# Mutations in an antibody Fv against a Corallococcus SRPBCC family protein

The target was an SRPBCC family protein from Corallococcus.

Target sequence (residues cited without a prefix): MAEAYASQLIQAPADVVWDRVGGFDSLPRWHPGVVSSERVTRPDSGLLRRLTTRDGEVYLEARLAYDSNARSYAYEMVEGPLPVRDYVAKLRVTPVTATGQTFVEWHATFRLAPGHEGEAAALSQWIREEFFARGLRGLAHTFLPPPPRVPAPELEWRR

Starting Fv (heavy chain H: and light chain L:, each numbered sequentially): VH: QVQLVQSGAEVKKPGASVKVSCKASGYNKFSNVIHWVRQAPGQGLEWMGYIDIRQGITKYAQNFQDRVTMTRDTSISTAYMELSRLRSDDTAVYYCARFESTKFLEEKSYWGQGTTVTVSS VL: DIVMSQSPSSLSASVGDRVTITCKSSQSLYSFADQLYTLAWYQQKPGKSPKLLIYWADILESGVPDRFSGSGSGTDFTLTISSLQPEDFATYYCQQMDPSRTFGQGTKLEIK

Co-folded model of the target and the binder:
Amino acid sequence: MAEAYASQLIQAPADVVWDRVGGFDSLPRWHPGVVSSERVTRPDSGLLRRLTTRDGEVYLEARLAYDSNARSYAYEMVEGPLPVRDYVAKLRVTPVTATGQTFVEWHATFRLAPGHEGEAAALSQWIREEFFARGLRGLAHTFLPPPPRVPAPELEWRR
Amino acid sequence: QVQLVQSGAEVKKPGASVKVSCKASGYNKFSNVIHWVRQAPGQGLEWMGYIDIRQGITKYAQNFQDRVTMTRDTSISTAYMELSRLRSDDTAVYYCARFESTKFLEEKSYWGQGTTVTVSS
Amino acid sequence: DIVMSQSPSSLSASVGDRVTITCKSSQSLYSFADQLYTLAWYQQKPGKSPKLLIYWADILESGVPDRFSGSGSGTDFTLTISSLQPEDFATYYCQQMDPSRTFGQGTKLEIK
């Protein structure tokens, strides 16, 4: 069983953050890697989202649970380009009562598809960095003023 | 190191088809989208479409929709572009390319060496 | 498909000149998630593949001289070379950065 995890502090109250991320179709509005999300309904899976990434890849994901009081939802990957099976993920939004900030976390557990078992560490790192962390950093930036311009050749410090 | 290596030059007659290959290596194997872009002599770059090597999902530019077919062979990380019903104005250099948006705000592009296709009687 | 239109089609200029190339898209290129515009600029010299200069409308690729700059918003974008150098004579393309990677028709920059 492999896993990927990322978290981010957000400079906004938890109800405001949840309003932005809690909708299953919300990713294009806050995740820089996702250009569209379409609602799909299947009799055997309930609510699904079909995501198209900026690179042109397509993910089909089914919502497993939704709890607006706990500000969390869980989902599974039904179809996608990654060599996974039994992929389940959860997004959770938690207030930081001492500061008024919000702690957002994104976690997945999965197994590797047959023939890919040796790729667990690389795939876990890729999901964490290129999907979860990238998305949560994008979310945090939607609550900040636009960044100042960065002169050439300073782009690498942004990493 | 990312590399895109294309098949060699082709000479074709009008009405024939051409199939150009692009072998991809040295890049993130969890995101495998290849674009095709052509350039006729003295003309600009013309985007033709893309294919995801792993999923086989394609999107074609409207101008090529009825003549282009993109396929792949995942076992050798190779994308193919086939253009049918060739005309003399299809004479061009055909590039495969990879465009990546990675990490936060980072953009990269990688290009194959180009494949010259000449269509003449 | 998003249509990208460049102006001018060609331009003659001298070393040291300030050069401005414009690009117009058929629809807004704004990304809400990034709060930036999905617009890239490429340089191509004869016999070579295109080289990325600028992405997100105004961010320079590593190694690109700071005499190059990008600007614009909505549907209207500009590439500026502040003091033209001999190595800058090339053809320049704008490109929208969504999965459909369409290009403008190009602007050929020639000496004199």

All structures and effects described here were computed, and none was confirmed by experiment.

## H:Asp52Ser

H:Asp52Ser, in CDR-H2, was predicted to boost binding greatly. The aspartate had placed its negative charge close to target Glu57, whereas serine rested against that glutamate and formed a hydrogen bond with it. Replacing a repelling charge with a small donor probably outweighed the backbone hydrogen bonds lost as the pose shifted, from H:Asn32 to Glu57 and from H:Lys103 to Arg134. This candidate became the parent sequence.

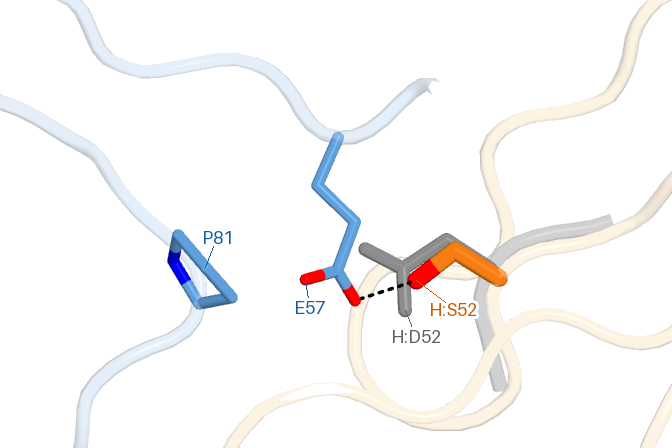
H:Asp52Ser is shown with target Glu57 and Pro81, the old side chain in gray, the new one in orange and the target residues in blue. Dashes in these pictures mark polar contacts in a single prediction; the text counts only contacts that most of the models share.

## H:Phe104Tyr

Predicted binding was essentially unchanged by H:Phe104Tyr in CDR-H3. Phenylalanine had lain against Arg137 in a target helix, while the more polar tyrosine found no stable partner. A new contact between H:Lys103 and Glu130 may have offset the loss. The parent sequence was retained.

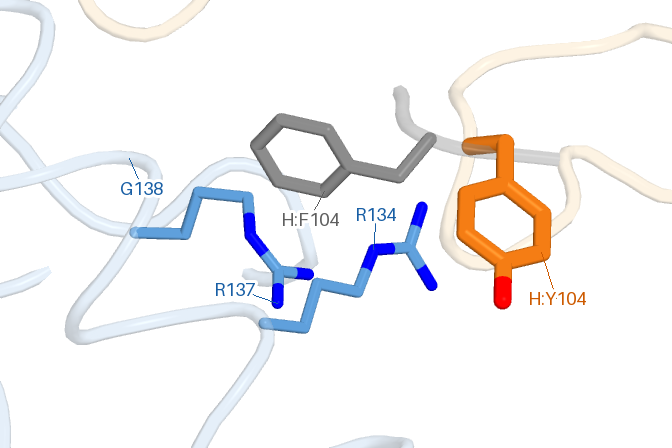
H:Phe104Tyr is shown with target Arg134, Arg137 and Gly138.

## L:Pro99Trp

The calculation strongly disfavored L:Pro99Trp in CDR-L3. Proline had fitted against target Val35, Arg54 and Gly56, which tryptophan only grazed, suggesting that the bulky indole could not settle where the compact ring had been. H:Ser52 also lost its close fit against Glu57, although H:Tyr50 gained a hydrogen bond to the Gly56 backbone and H:Gln55 a contact with Val58. Proline was kept.

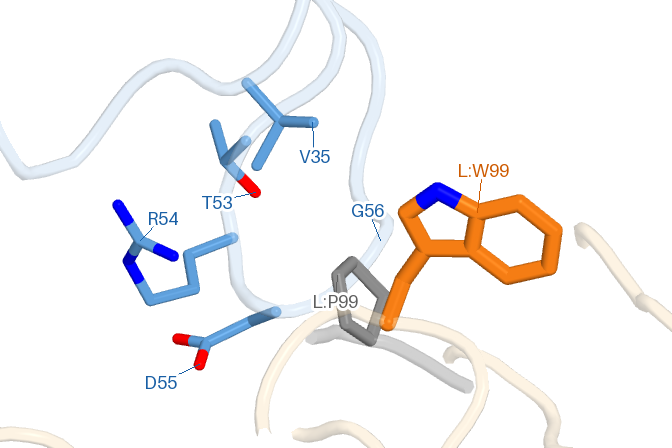
L:Pro99Trp is shown with target Val35 and the segment from Thr53 to Gly56.

## H:Lys29Asn

The CDR-H1 candidate H:Lys29Asn ranked about level with the parent sequence and was not carried forward. Neither residue held a steady target contact in this comparison, which may explain why removing the charge mattered little. A salt bridge appeared elsewhere, between L:Asp58 and Arg149, without evident benefit.

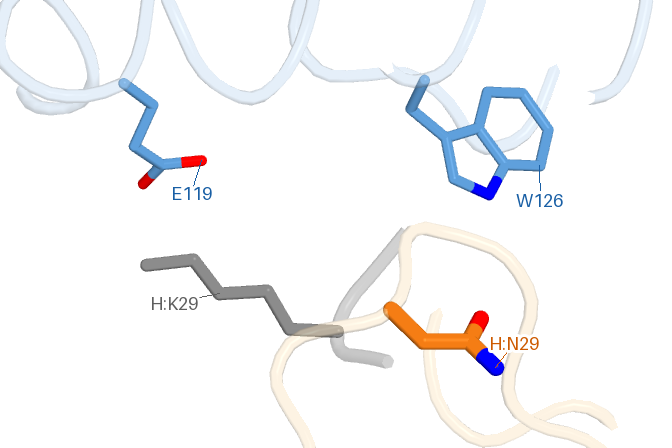
H:Lys29Asn is shown with target Glu119 and Trp126.

## H:Phe99Arg

H:Phe99Arg, in CDR-H3, was predicted to impair binding and was dropped. Phenylalanine had only brushed target Asp55, and arginine stayed at the margin of Arg54 and Asp55 without forming a salt bridge. The pose shifted, and H:Ser101 lost its backbone hydrogen bond to Arg134. Meanwhile H:Gln55 met Val58, L:Phe32 met Arg29, and L:Arg101 hydrogen-bonded to the backbone of target Arg54. These contacts did not clearly explain the decline; the aromatic ring may have supported the shape of the loop.

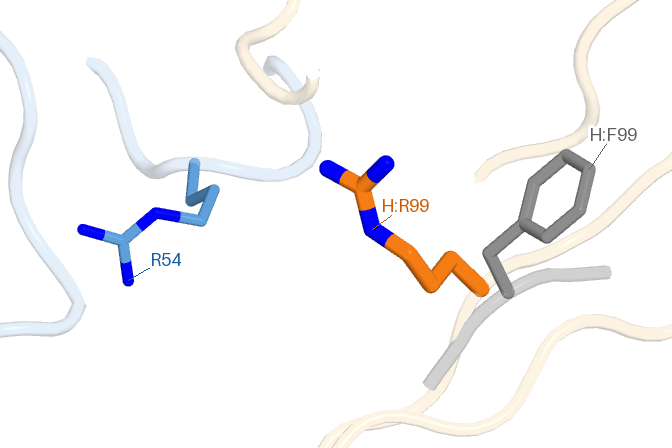
H:Phe99Arg is shown with target Arg54.

## H:Ser52Tyr

With H:Ser52Tyr in CDR-H2, the candidate ranked far lower. Serine had hydrogen-bonded to Glu57, but the tyrosine variant could not be placed reliably on the target, so its contacts were unknown. Since both residues carry a hydroxyl, the likely difficulty was fitting a large ring beside this target strand. Serine remained in the parent sequence.

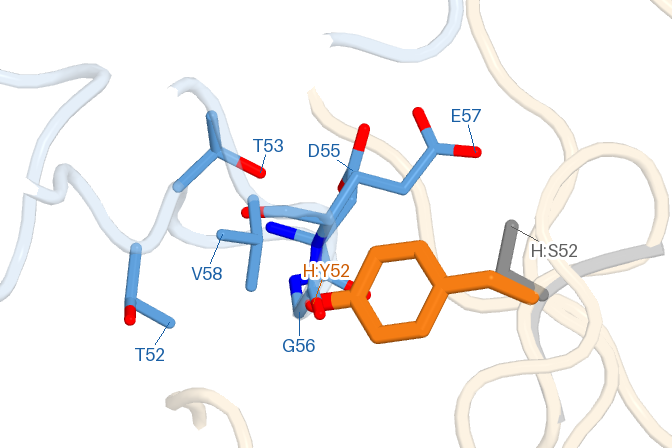
H:Ser52Tyr is overlaid on the pose of the parent sequence, with target residues Thr52 to Val58.

## H:Arg54Asn

Predicted binding was stronger with H:Arg54Asn in CDR-H2. Both side chains rested on target Pro81, and the differences lay elsewhere. H:Asn32 regained its backbone hydrogen bond to Glu57, H:Ser101 formed one to Asp55, and H:Val33 reached Gly56. In exchange, Glu57 lost a hydrogen bond from H:Ser31 and its snug contact with H:Ser52. The shorter, neutral residue may have let the neighboring loops sit better along this stretch. The mutation joined the parent sequence.

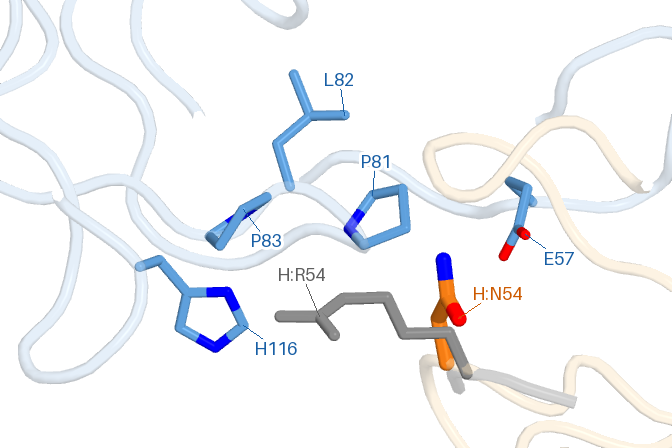
H:Arg54Asn is shown with target Glu57, Pro81, Leu82, Pro83 and His116.

## L:Phe32Glu

L:Phe32Glu, in CDR-L1, made no appreciable difference to predicted binding. Phenylalanine had skimmed Arg29 and Thr142, and glutamate lay more closely against Arg29. The opposite charges formed no salt bridge, perhaps explaining the lack of gain, and the mutation was set aside.

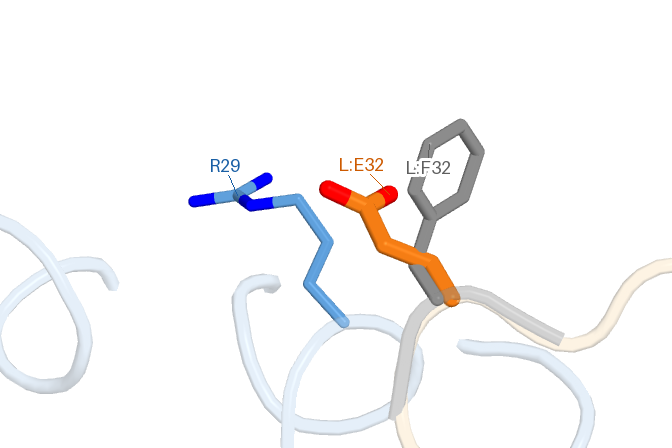
L:Phe32Glu is shown with target Arg29.

## L:Asp34Ala

The calculation favored L:Asp34Ala in CDR-L1. Aspartate had contacted target Pro32 and formed a salt bridge with target Arg54. Alanine gave these up, but its backbone hydrogen-bonded to His141. In CDR-H3, H:Ser101 and the backbone of H:Phe104 also gained hydrogen bonds to Arg134. A charged group pays to shed water at an interface, so the salt bridge may have been worth less than this closer engagement of the target helix. The candidate became the new parent sequence.

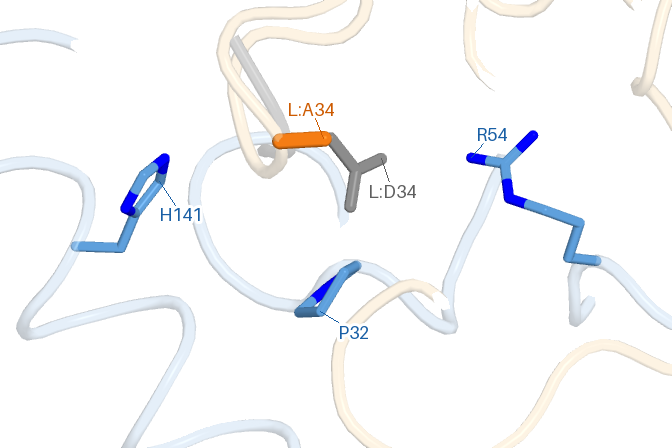
L:Asp34Ala is shown with target Pro32, Arg54 and His141.

## L:Phe32Trp

L:Phe32Trp ranked about the same as the parent sequence and was not adopted. The CDR-L1 phenylalanine by now leaned against Arg29, and tryptophan did likewise. The larger ring apparently found no further useful surface.

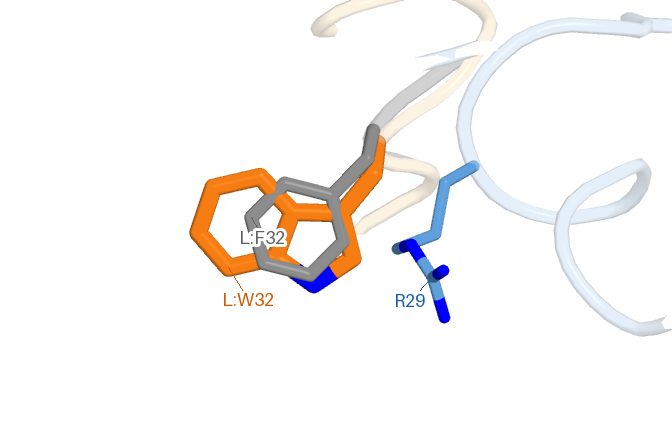
L:Phe32Trp is shown with target Arg29.

## H:Glu106Arg

Reversing a CDR-H3 charge with H:Glu106Arg left predicted binding much as it was. Neither glutamate nor arginine engaged the target consistently, suggesting that this side chain contributed little to the interface. Glutamate was kept.

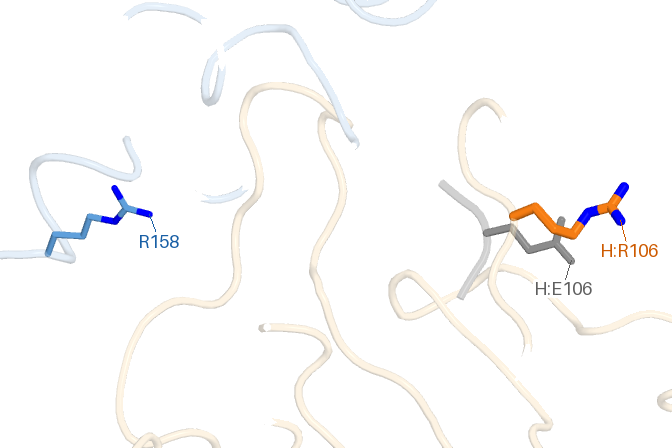
H:Glu106Arg is shown with target Arg158.

## H:Leu105Phe

The calculation neither favored nor disfavored H:Leu105Phe in CDR-H3. Leucine had made only glancing contact with Pro32, while phenylalanine settled against His141. That gain was possibly cancelled nearby, as H:Phe104 lost its backbone hydrogen bond to Arg134, and Arg29 lost its contact with L:Phe32 and its backbone pairing with L:Ala33. The parent sequence stood.

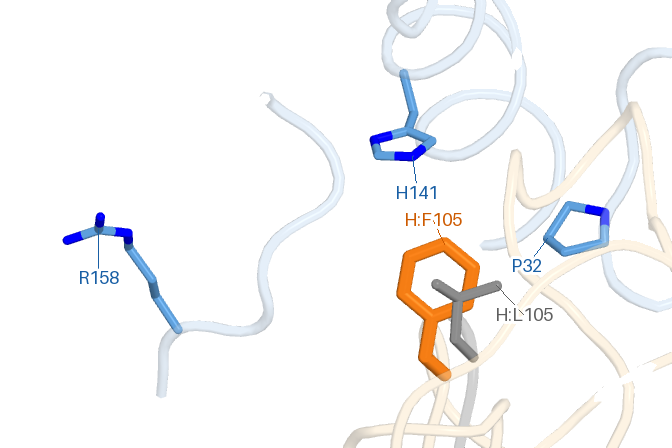
H:Leu105Phe is shown with target Pro32, His141 and Arg158.

## L:Phe32Asp

L:Phe32Asp, in CDR-L1, was predicted to be neutral for binding and was not retained. Aspartate lay against Arg29 as phenylalanine had, without a salt bridge. Together with the glutamate and tryptophan candidates, this suggested a position tolerant of both acidic and aromatic side chains.

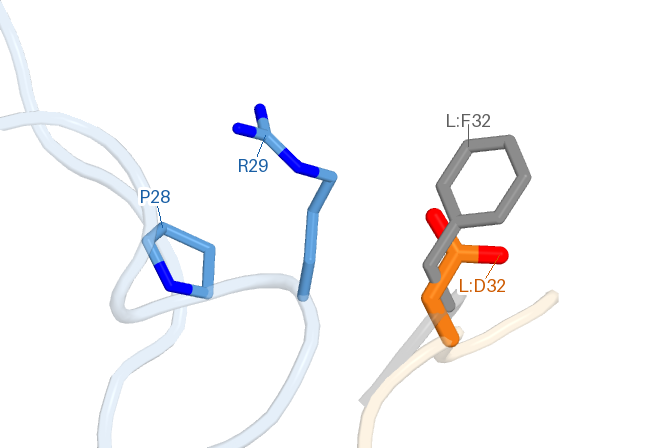
L:Phe32Asp is shown with target Pro28 and Arg29.

## L:Met97Gln

The ranking hardly moved with L:Met97Gln in CDR-L3. Both residues made a backbone hydrogen bond to target Arg54, an interaction that need not depend on the side chain. That arginine gained a salt bridge with H:Glu107 and a hydrogen bond from L:Arg101 to its backbone, while L:Pro99 left target Arg54 and Gly56 and reached Thr52. The exchanges appeared to balance, and methionine stayed.

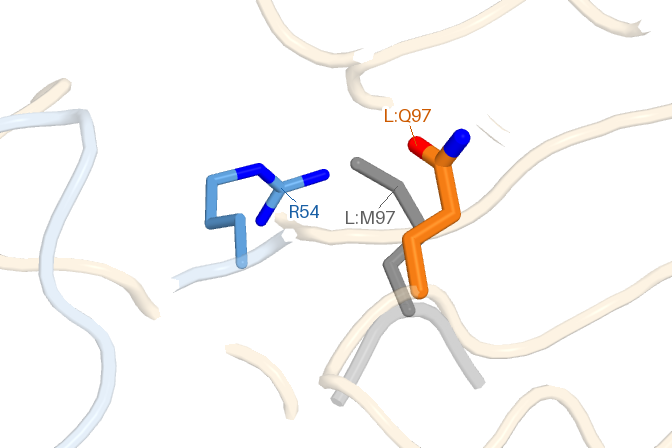
L:Met97Gln is shown with target Arg54.

## H:Ile57Met

Predicted binding held steady with H:Ile57Met in CDR-H2. Isoleucine and methionine each covered target Val58, so either a branched or a flexible hydrophobic side chain seemed adequate. The mutation was not carried forward.

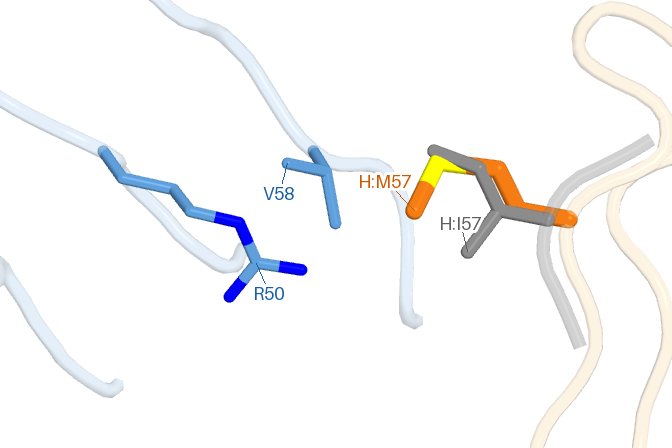
H:Ile57Met is shown with target Arg50 and Val58.

## H:Asp52Ser + H:Arg54Asn + L:Asp34Ala

The best design overall carried H:Asp52Ser + H:Arg54Asn + L:Asp34Ala. It ranked far higher than the starting Fv, and its interface was predicted with confidence.

Final sequence: VH: QVQLVQSGAEVKKPGASVKVSCKASGYNKFSNVIHWVRQAPGQGLEWMGYISINQGITKYAQNFQDRVTMTRDTSISTAYMELSRLRSDDTAVYYCARFESTKFLEEKSYWGQGTTVTVSS VL: DIVMSQSPSSLSASVGDRVTITCKSSQSLYSFAAQLYTLAWYQQKPGKSPKLLIYWADILESGVPDRFSGSGSGTDFTLTISSLQPEDFATYYCQQMDPSRTFGQGTKLEIK

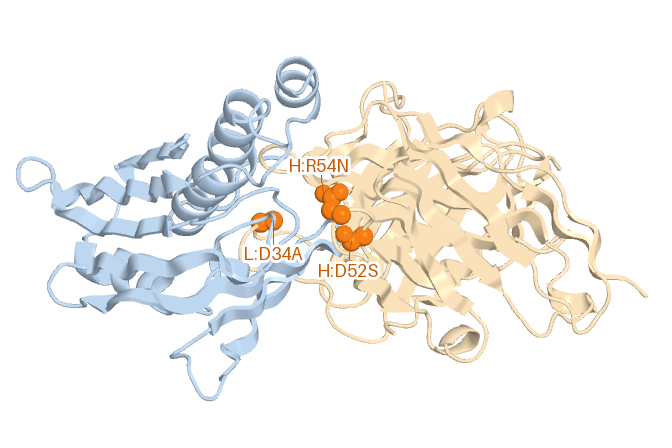
The whole final complex is shown with the target in pale blue, the Fv in pale orange and the side chains that differ from the start as orange spheres.

## What the predictions favored against this target

Much of the modelled interface centered on target Arg54 to Val58. Here the predictions favored a small, neutral hydrogen-bond donor, H:Ser52, facing Glu57, and a compact ring, L:Pro99, against Val35, Arg54 and Gly56. They also preferred the shorter, uncharged H:Asn54 to arginine beside Pro81, and the small L:Ala34 to aspartate near His141, even at the cost of a salt bridge.

Aromatic residues covered the target helices in the final model, with H:Phe30 on Ala122, Leu123 and Trp126, and H:Phe104 on Arg137, Gly138 and His141. The CDR-H3 backbone hydrogen-bonded to Glu130 and Arg134, while L:Trp56 and L:Asp98 engaged target Arg54. Of these side chains only H:Phe104 was varied, and tyrosine was tolerated in an earlier parent sequence. Either hydrophobic residue tested at H:57 served for Val58, and the substitutions tried at H:29, H:105, H:106, L:32 and L:97 offered no clear gain.

The predictions argued most strongly against a negative charge or a bulky ring at H:52 and against tryptophan at L:99. They also disfavored arginine in place of H:Phe99, even though that residue had little direct contact with the target.